A minibinder against a phage tail protein

The target was a tail protein from an uncultured Caudovirales phage, possibly a single domain of it.

Target sequence: MSAATFHVDLRAAFRTRLATLAGLPAIAYEGKVADPKVGTPWISESMRPISSTVMATGLGGTISHVTMATLTLHYPSGAGTLTLETMAGLLMEHFRPGTVLAYESAGAVVTKVERTGLIQEPDWINGTVIVTLIGHTVN

Starting binder sequence: DRELEEALERFERRVRGREDYRERVEAIKELFREIGDPRKVVQFLQIFEFISGQAPMSSENFVLYIRIFLRSN

Predicted starting complex, target first:
């Protein structure tokens, strides 16, 4: 049943697409232990289901699933912003709207990619790329 | 699933380089007619209309999303 595994497969689809971009810093995936070293860039990844909405009731029904995936870039403080901004731009292009993600039974389309402002911490300057995904299942 | 792949290849050729909404709708109808599943055409057209209002899709990604829909249903 594709609906039963949609969210598991969507997470895999996002990670599969992410892995095709070369040159990424180490990625700490949601739910796994992260051990970042000060001075070494890293990315934290998370995914949050936002809504599941019935689109149509005829012919078996269709559910539209909105999910937000976030990639938070953690770069060493004090070296300026160029490297972080460059990586954020590569990620936003890699996930530009219209990009299709697929794994097993799940498919989704990127509908929006956004960038947060930068947050300065003692050891890190951080920025987040937010990827909005829409996928569909049928009852 | 030689027949499905051939139908998808004809579909891809028909929509290659074409981003016009109505042309894509007609191509979808023909694809599902060829595969003998008119019930899924209504479901997919509803999905396509919704997505088209949210994001542009290249012909390549449009075909890919249809492949995923057919695989999942």
């Amino acid at each position: 049943m594709s609906a039963a595994t949609f969210h598991v497969d969507l997470r895999a689809a996002f990670r599969t697409r992410l892995a095709t971009l070369a040159g990424l810093p180490a990625i700490a995936y949601e739910g796994k232990v992260a051990d970042p070293k000060v001075g070494t860039p890293w990315i934290s990844e998370s995914m949050r289901p936002i809504s599941s909405t019935v689109m149509a009731t005829g012919l078996g029904g269709t559910i539209s699933h909105v999910t937000m995936a976030t990639l938070t870039l953690h770069y060493p403080s004090g070296a300026g912003t160029l490297t972080l901004e460059t990586m954020a731009g590569l990620l936003m292009e890699h996930f530009r709207p219209g990009t299709v993600l697929a794994y097993e039974s799940a498919g989704a389309v990127v509908t929006k990619v956004e960038r947060t402002g930068l947050i300065q911490e003692p050891d890190w300057i951080n920025g987040t790329v937010i990827v909005t995904l829409i996928g569909h299942t049928v009852n | 699933d030689r027949e499905l792949e051939e139908a998808l290849e004809r579909f891809e050729r028909r929509v290659r380089g074409r981003e016009d909404y109505r042309e894509r709708v007609e191509a979808i109808k023909e694809l599902f007619r060829e595969i003998g599943d008119p019930r899924k055409v209504v479901q997919f057209l509803q999905i396509f209309e919704f997505i088209s209002g949210q994001a542009p899709m290249s012909s390549e990604n449009f075909v890919l999303y249809i492949r995923i829909f057919l695989r999942s249903n």

Every structure described here, and every gain, loss or lack of change in binding, was computed rather than measured.

With leucine in place of Met57, in a binder loop, predicted binding was stronger than for the starting design. That design could not be placed reliably on the target, whereas Leu57 settled against the target's Gly98 and Val109. Glycine has no side chain and leaves backbone exposed, which a branched hydrocarbon can cover. This candidate became the best design so far.

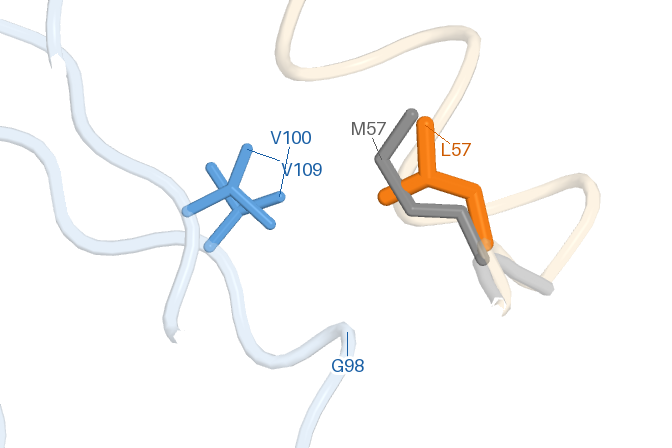
Leucine in place of Met57 near the target's Gly98, Val100 and Val109, with the old side chain gray, the new one orange and target residues blue. Dashes in these pictures mark polar contacts in a single prediction; the text goes by what most predictions agree on, which may be fewer bonds.

For serine in place of Ala55, in the same loop, the model indicated greatly impaired binding. The alanine had rested on the target's Pro97 and Thr111, but the serine variant had no dependable bound arrangement. A hydroxyl may have been costly to bury there without a hydrogen-bond partner. Alanine stayed.

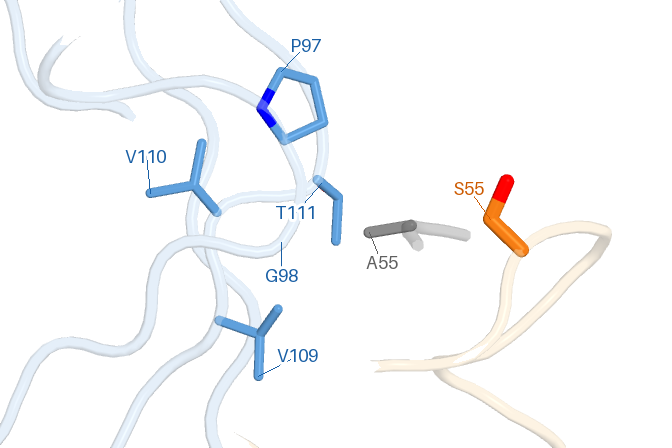
Serine in place of Ala55, laid onto the earlier design's pose, near the target's Pro97, Val109 and Thr111.

When phenylalanine was put in place of Tyr65, in the binder's fourth helix, predicted binding stayed about level. The tyrosine had lain against the target's Ala108 and Val109 and hydrogen-bonded to His136. Phenylalanine kept only the Val109 contact, and the binder's Leu57 lost its own contact with that valine. The hydroxyl appeared dispensable in this setting, but the mutation was not adopted.

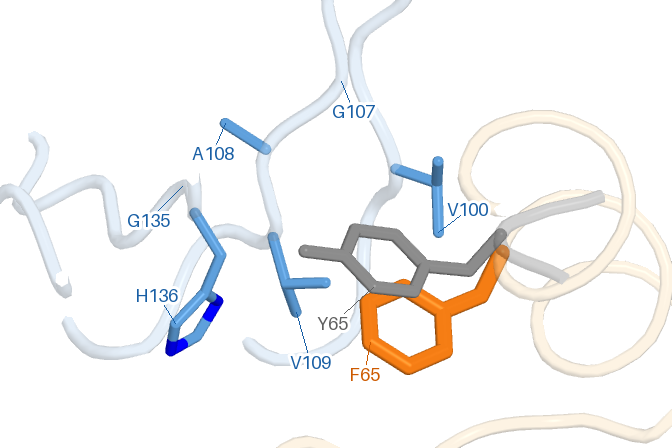
Phenylalanine in place of Tyr65, with the target's Ala108, Val109 and His136.

Within the binder's third helix, methionine in place of Gln46 together with leucine in place of Phe50 left the expected affinity essentially unaltered. Position 46 exchanged the target's Thr57 for Met55 and Ala56, while leucine covered the target's Met55 and Ile134 as phenylalanine had. Elsewhere, binder Ile47 gained target Met55, and binder Ser72 lost target Ser105. An aromatic ring seemed unnecessary at position 50. Neither mutation was kept.

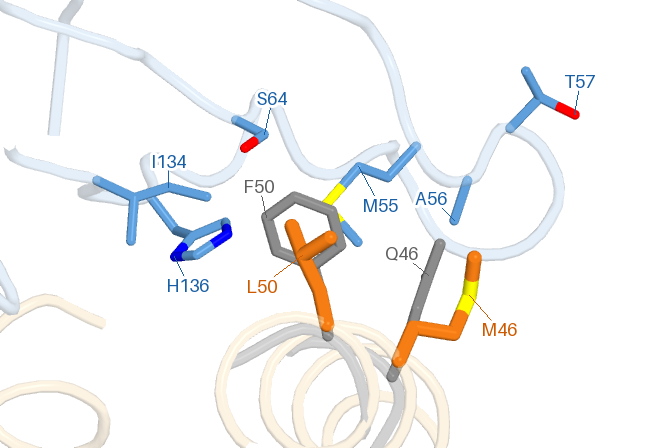
Methionine in place of Gln46 and leucine in place of Phe50, near the target's Met55, Ala56, Thr57 and Ile134.

The next candidate had valine in place of Ile68, in the fourth helix, and its computed affinity improved. Isoleucine had touched the target's Ala102 and Gly107; valine, although one carbon smaller, touched Ala106 as well. These small residues offer a shallow surface, and a shorter side chain probably let the helix sit closer to it. Val68 joined Leu57 in the best design so far.

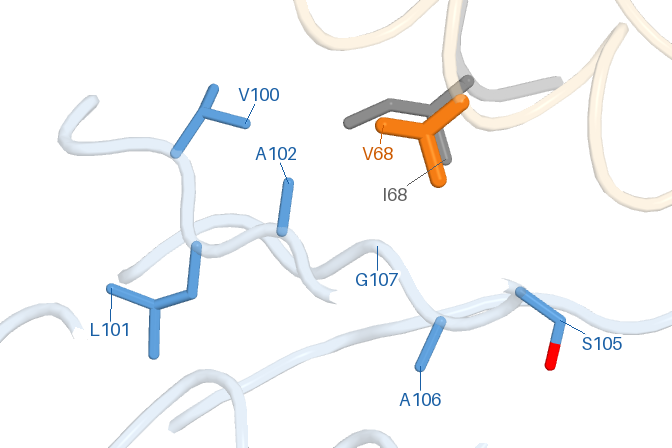
Valine in place of Ile68, with the target's Ala102, Ala106 and Gly107.

Binding after a return to methionine in place of Leu57 was predicted to be weaker. Both side chains met the target's Gly98 and Val109, but with methionine the neighboring binder residue Pro56 came away from the target's Pro97. The less flexible leucine may have seated the whole loop better, and it was retained.

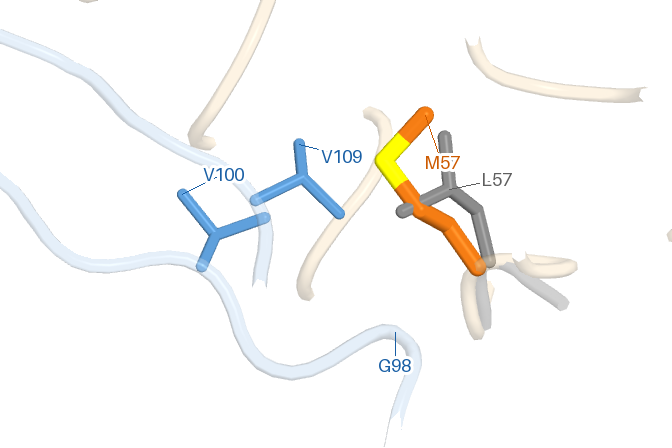
Methionine in place of Leu57, with the target's Gly98, Val100 and Val109.

For lysine in place of Leu64 combined with alanine in place of Arg71, both in the fourth helix, the model showed little change in binding. Lysine, whose stem is hydrocarbon, preserved leucine's contact with the target's Val100 and added a hydrogen bond to its backbone. Alanine gave up arginine's hydrogen bond to the backbone of target Glu104. Gains and losses may have cancelled, and the pair was set aside.

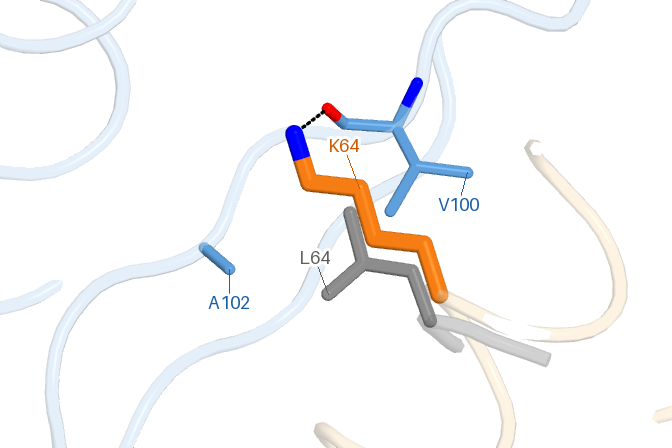
Lysine in place of Leu64, beside the target's Val100 and Ala102.

When valine was put in place of Ile47, in the third helix, predicted binding went down. Isoleucine had spanned the target's Thr62 and His136, whereas valine reached only His136. The same shortening that had helped at position 68 apparently left a gap here, so isoleucine remained.

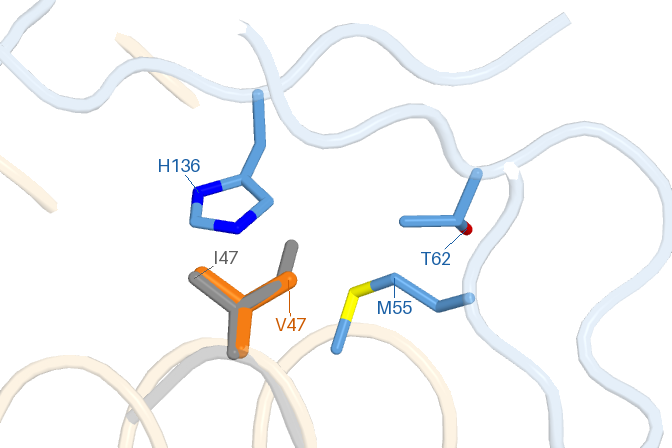
Valine in place of Ile47, with the target's Met55, Thr62 and His136.

Within the binder, alanine in place of Arg39 in the third helix, along with histidine in place of Leu57 in the loop, sharply decreased the expected affinity. No reliable complex emerged. Arg39 had only grazed the target's Gly60 and Asn139, while Leu57 had covered Gly98 and Val109. A polar ring on that nonpolar patch was the likelier cause, though the mutations were not tested separately. Both were discarded.

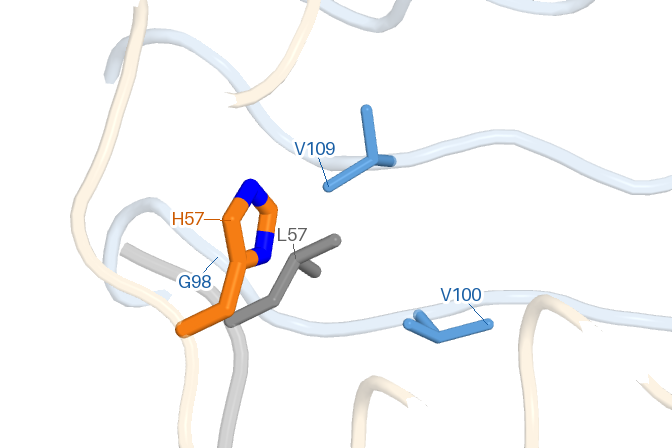
Histidine in place of Leu57, near the target's Gly98, Val100 and Val109.

Another candidate had alanine in place of Pro56 in the loop and aspartate in place of Leu64 in the fourth helix, and its computed affinity worsened. Alanine merely brushed the target's Pro97, on which proline had rested. Aspartate still met target Val100, but binder residues Tyr65, Val68 and Phe69 lost contact with Ala108, Gly107 and Val138, respectively. A short, charged side chain may have suited the valine poorly, although either mutation could have been responsible. Neither was kept.

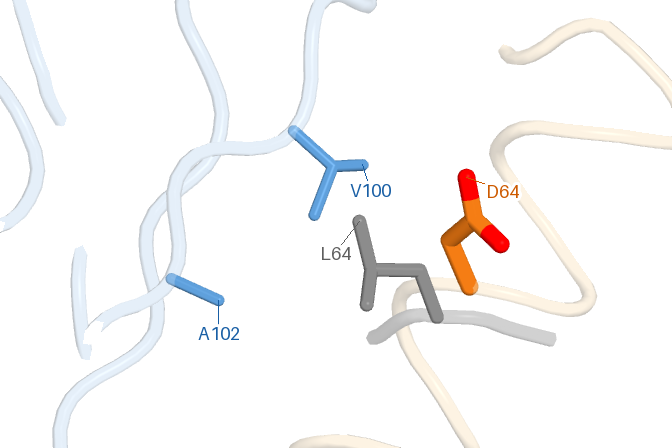
Aspartate in place of Leu64, beside the target's Val100 and Ala102.

Binding with glutamate in place of Pro56 was predicted to be about the same. The glutamate only skimmed the target's Pro97 and Gly98, while binder Arg39 picked up a contact with target Leu59. The proline's packing on Pro97 therefore seemed inessential, but the best design so far was left unchanged.

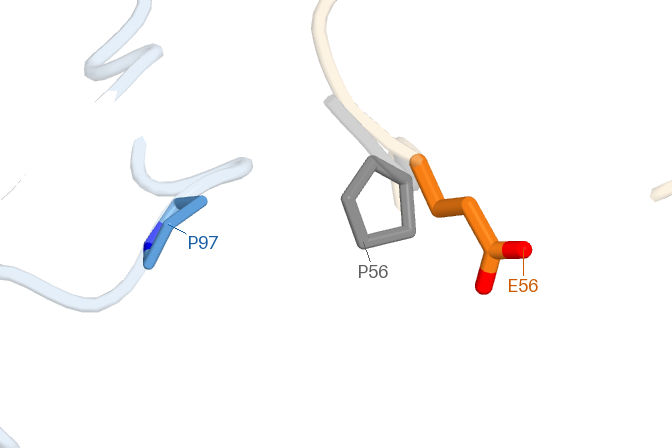
Glutamate in place of Pro56, next to the target's Pro97.

For tryptophan in place of Pro56, the model indicated impaired binding. The large ring spread beyond the target's Pro97 to Gly98, Val109 and Thr111, and the fourth helix gained hydrogen bonds. However, binder Ile51 lost its hold on target Val109 and His136, and binder Gln43 lost a hydrogen bond to the backbone of target Leu59. The added bulk probably displaced the third helix, trading away contacts worth more than those it made. Proline stayed.

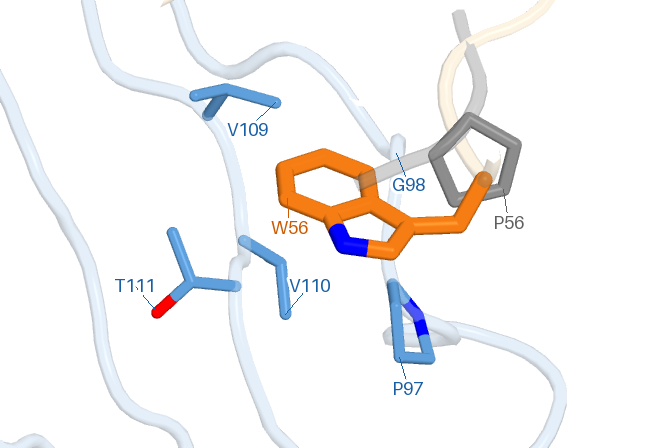
Tryptophan in place of Pro56, with the target's Pro97, Gly98, Val109 and Thr111.

When arginine was put in place of Val68, predicted binding fell steeply. Valine had fitted against the target's Ala102, Ala106 and Gly107, but the arginine variant could not be positioned with any certainty. A long, charged side chain presumably had no room where even isoleucine had done less well than valine. The mutation was dropped.

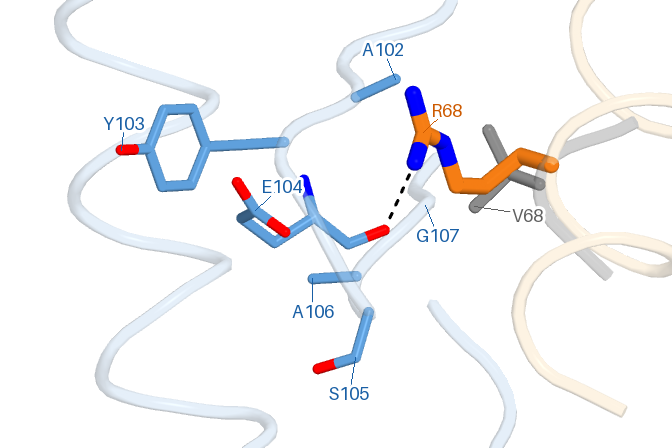
Arginine in place of Val68, near the target's Ala102, Glu104, Ala106 and Gly107.

Within the binder's loop, phenylalanine in place of Leu57 decreased the expected affinity. The ring kept the contact with the target's Val109 but missed Gly98. Since methionine had also fallen short, this site appeared to select for leucine's shape as well as its hydrophobicity, and Leu57 was retained.

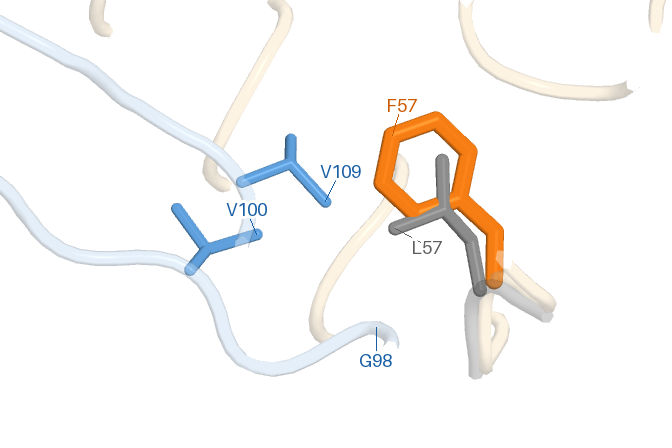
Phenylalanine in place of Leu57, with the target's Gly98, Val100 and Val109.

A further candidate had serine in place of Ile51, in the third helix, and its computed affinity worsened greatly. Isoleucine had bridged the target's Val109, Ile134 and His136; with serine, no trustworthy complex was found. A small polar residue probably could not cover this largely hydrophobic patch on the target's strands. Ile51 was kept.

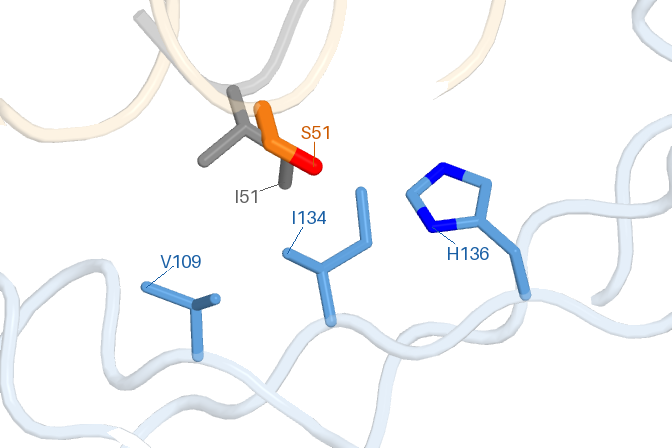
Serine in place of Ile51, with the target's Val109, Ile134 and His136.

Binding with arginine in place of Tyr65 was predicted to be far weaker. Tyrosine had lain across the target's Val100, Ala108 and Val109 while hydrogen-bonding to His136, and the arginine variant had no convincing placement. Given that phenylalanine had been tolerated, the likely problem was the exchange of an aromatic ring for a charge on nonpolar surface. Tyrosine remained.

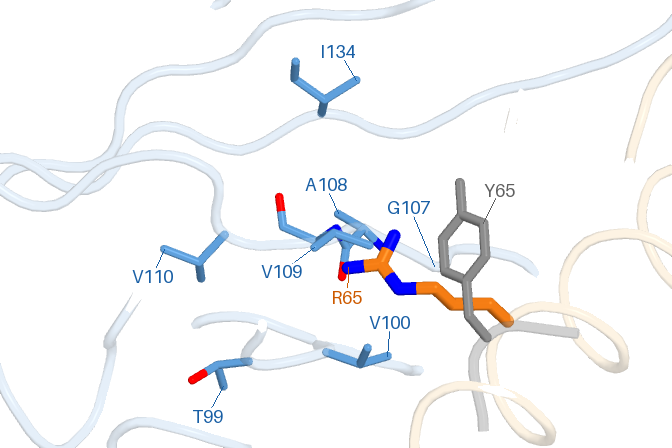
Arginine in place of Tyr65, laid onto the earlier design's pose, near the target's Val100, Ala108 and Val109.

For glutamate in place of Phe50, in the third helix, the model indicated greatly improved binding. Glutamate preserved the ring's contacts with the target's Met55 and Ile134 and added hydrogen bonds to the target's Ser64 and His136. Binder Tyr65 also gained Gly107, though binder Gln43 lost its bond to the backbone of target Leu59. The carboxylate probably satisfied polar groups that neither phenylalanine nor leucine could pair with. This candidate became the best design so far.

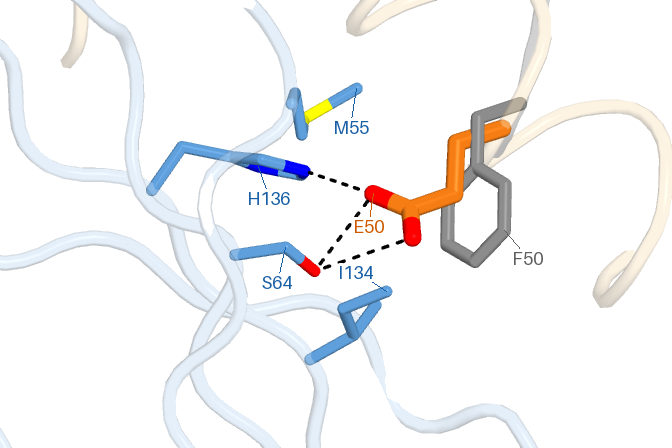
Glutamate in place of Phe50, with the target's Met55, Ser64, Ile134 and His136.

When valine was put in place of Ala55 and glutamine in place of Pro56, both in the loop, predicted binding went up. Alanine had by then been only loosely in touch with the target, whereas valine pressed against its Pro97, Gly98 and Thr111. Glutamine gave up proline's contact with Pro97 and just grazed Gly98. The contacts pointed to valine filling spare room, but neither mutation was tried alone. Both were carried forward.

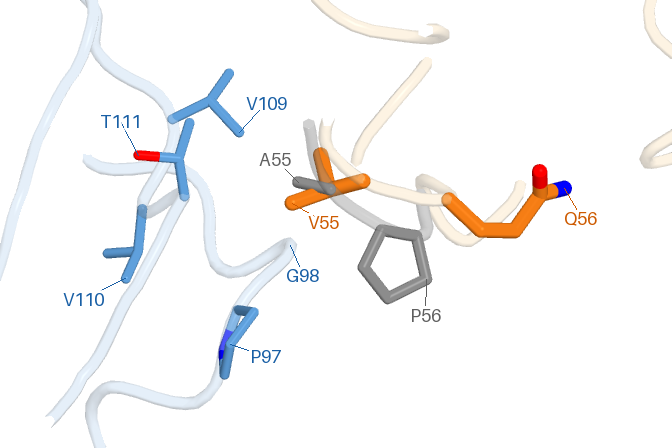
Valine in place of Ala55 and glutamine in place of Pro56, near the target's Pro97, Gly98 and Thr111.

That candidate was the best design overall, carrying Glu50, Val55, Gln56, Leu57 and Val68. It was predicted to bind far better than the starting design, with a confidently modelled interface.

Final binder sequence: DRELEEALERFERRVRGREDYRERVEAIKELFREIGDPRKVVQFLQIFEEISGQVQLSSENFVLYIRVFLRSN

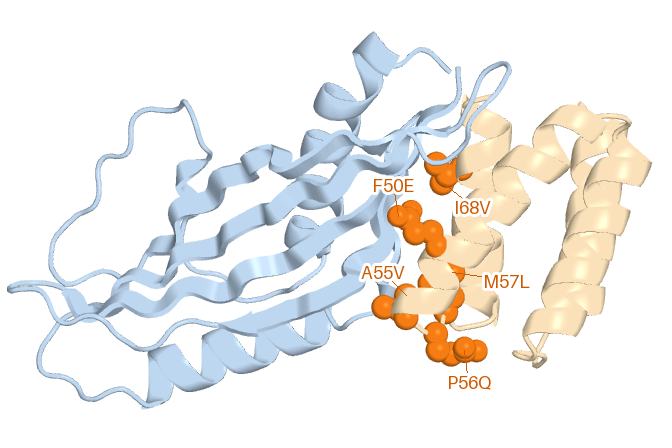
The whole final complex, with the target pale blue, the binder pale orange and the side chains that differ from the start as orange spheres.

The predictions favored a binder that laid two helices and their connecting loop across the target's strands, with nonpolar side chains sized to each site. In the third helix, isoleucine at 47 reached the target's Thr62 and His136, and isoleucine at 51 covered Val109 and His136. In the loop, position 55 suited a small hydrophobic residue against Pro97 and Thr111, and position 57 suited leucine over Gly98 and Val109. In the fourth helix, position 65 called for an aromatic ring by Val109, and position 68 for compact valine against Ala106 and Gly107.

The polar side chain most clearly rewarded was glutamate at binder position 50, where the target's Ser64 and His136 offered hydrogen bonds. Position 56 accepted polar residues, and the backbone hydrogen bond from Arg71 could be spared, at least alongside lysine at 64. The predictions argued against serine at 51 or 55, arginine at 65 or 68, a shorter residue at 47, tryptophan at 56, and methionine or phenylalanine at 57. Overall, they favored close fit over bulk, and polar groups inside the interface where the target supplied partners for them.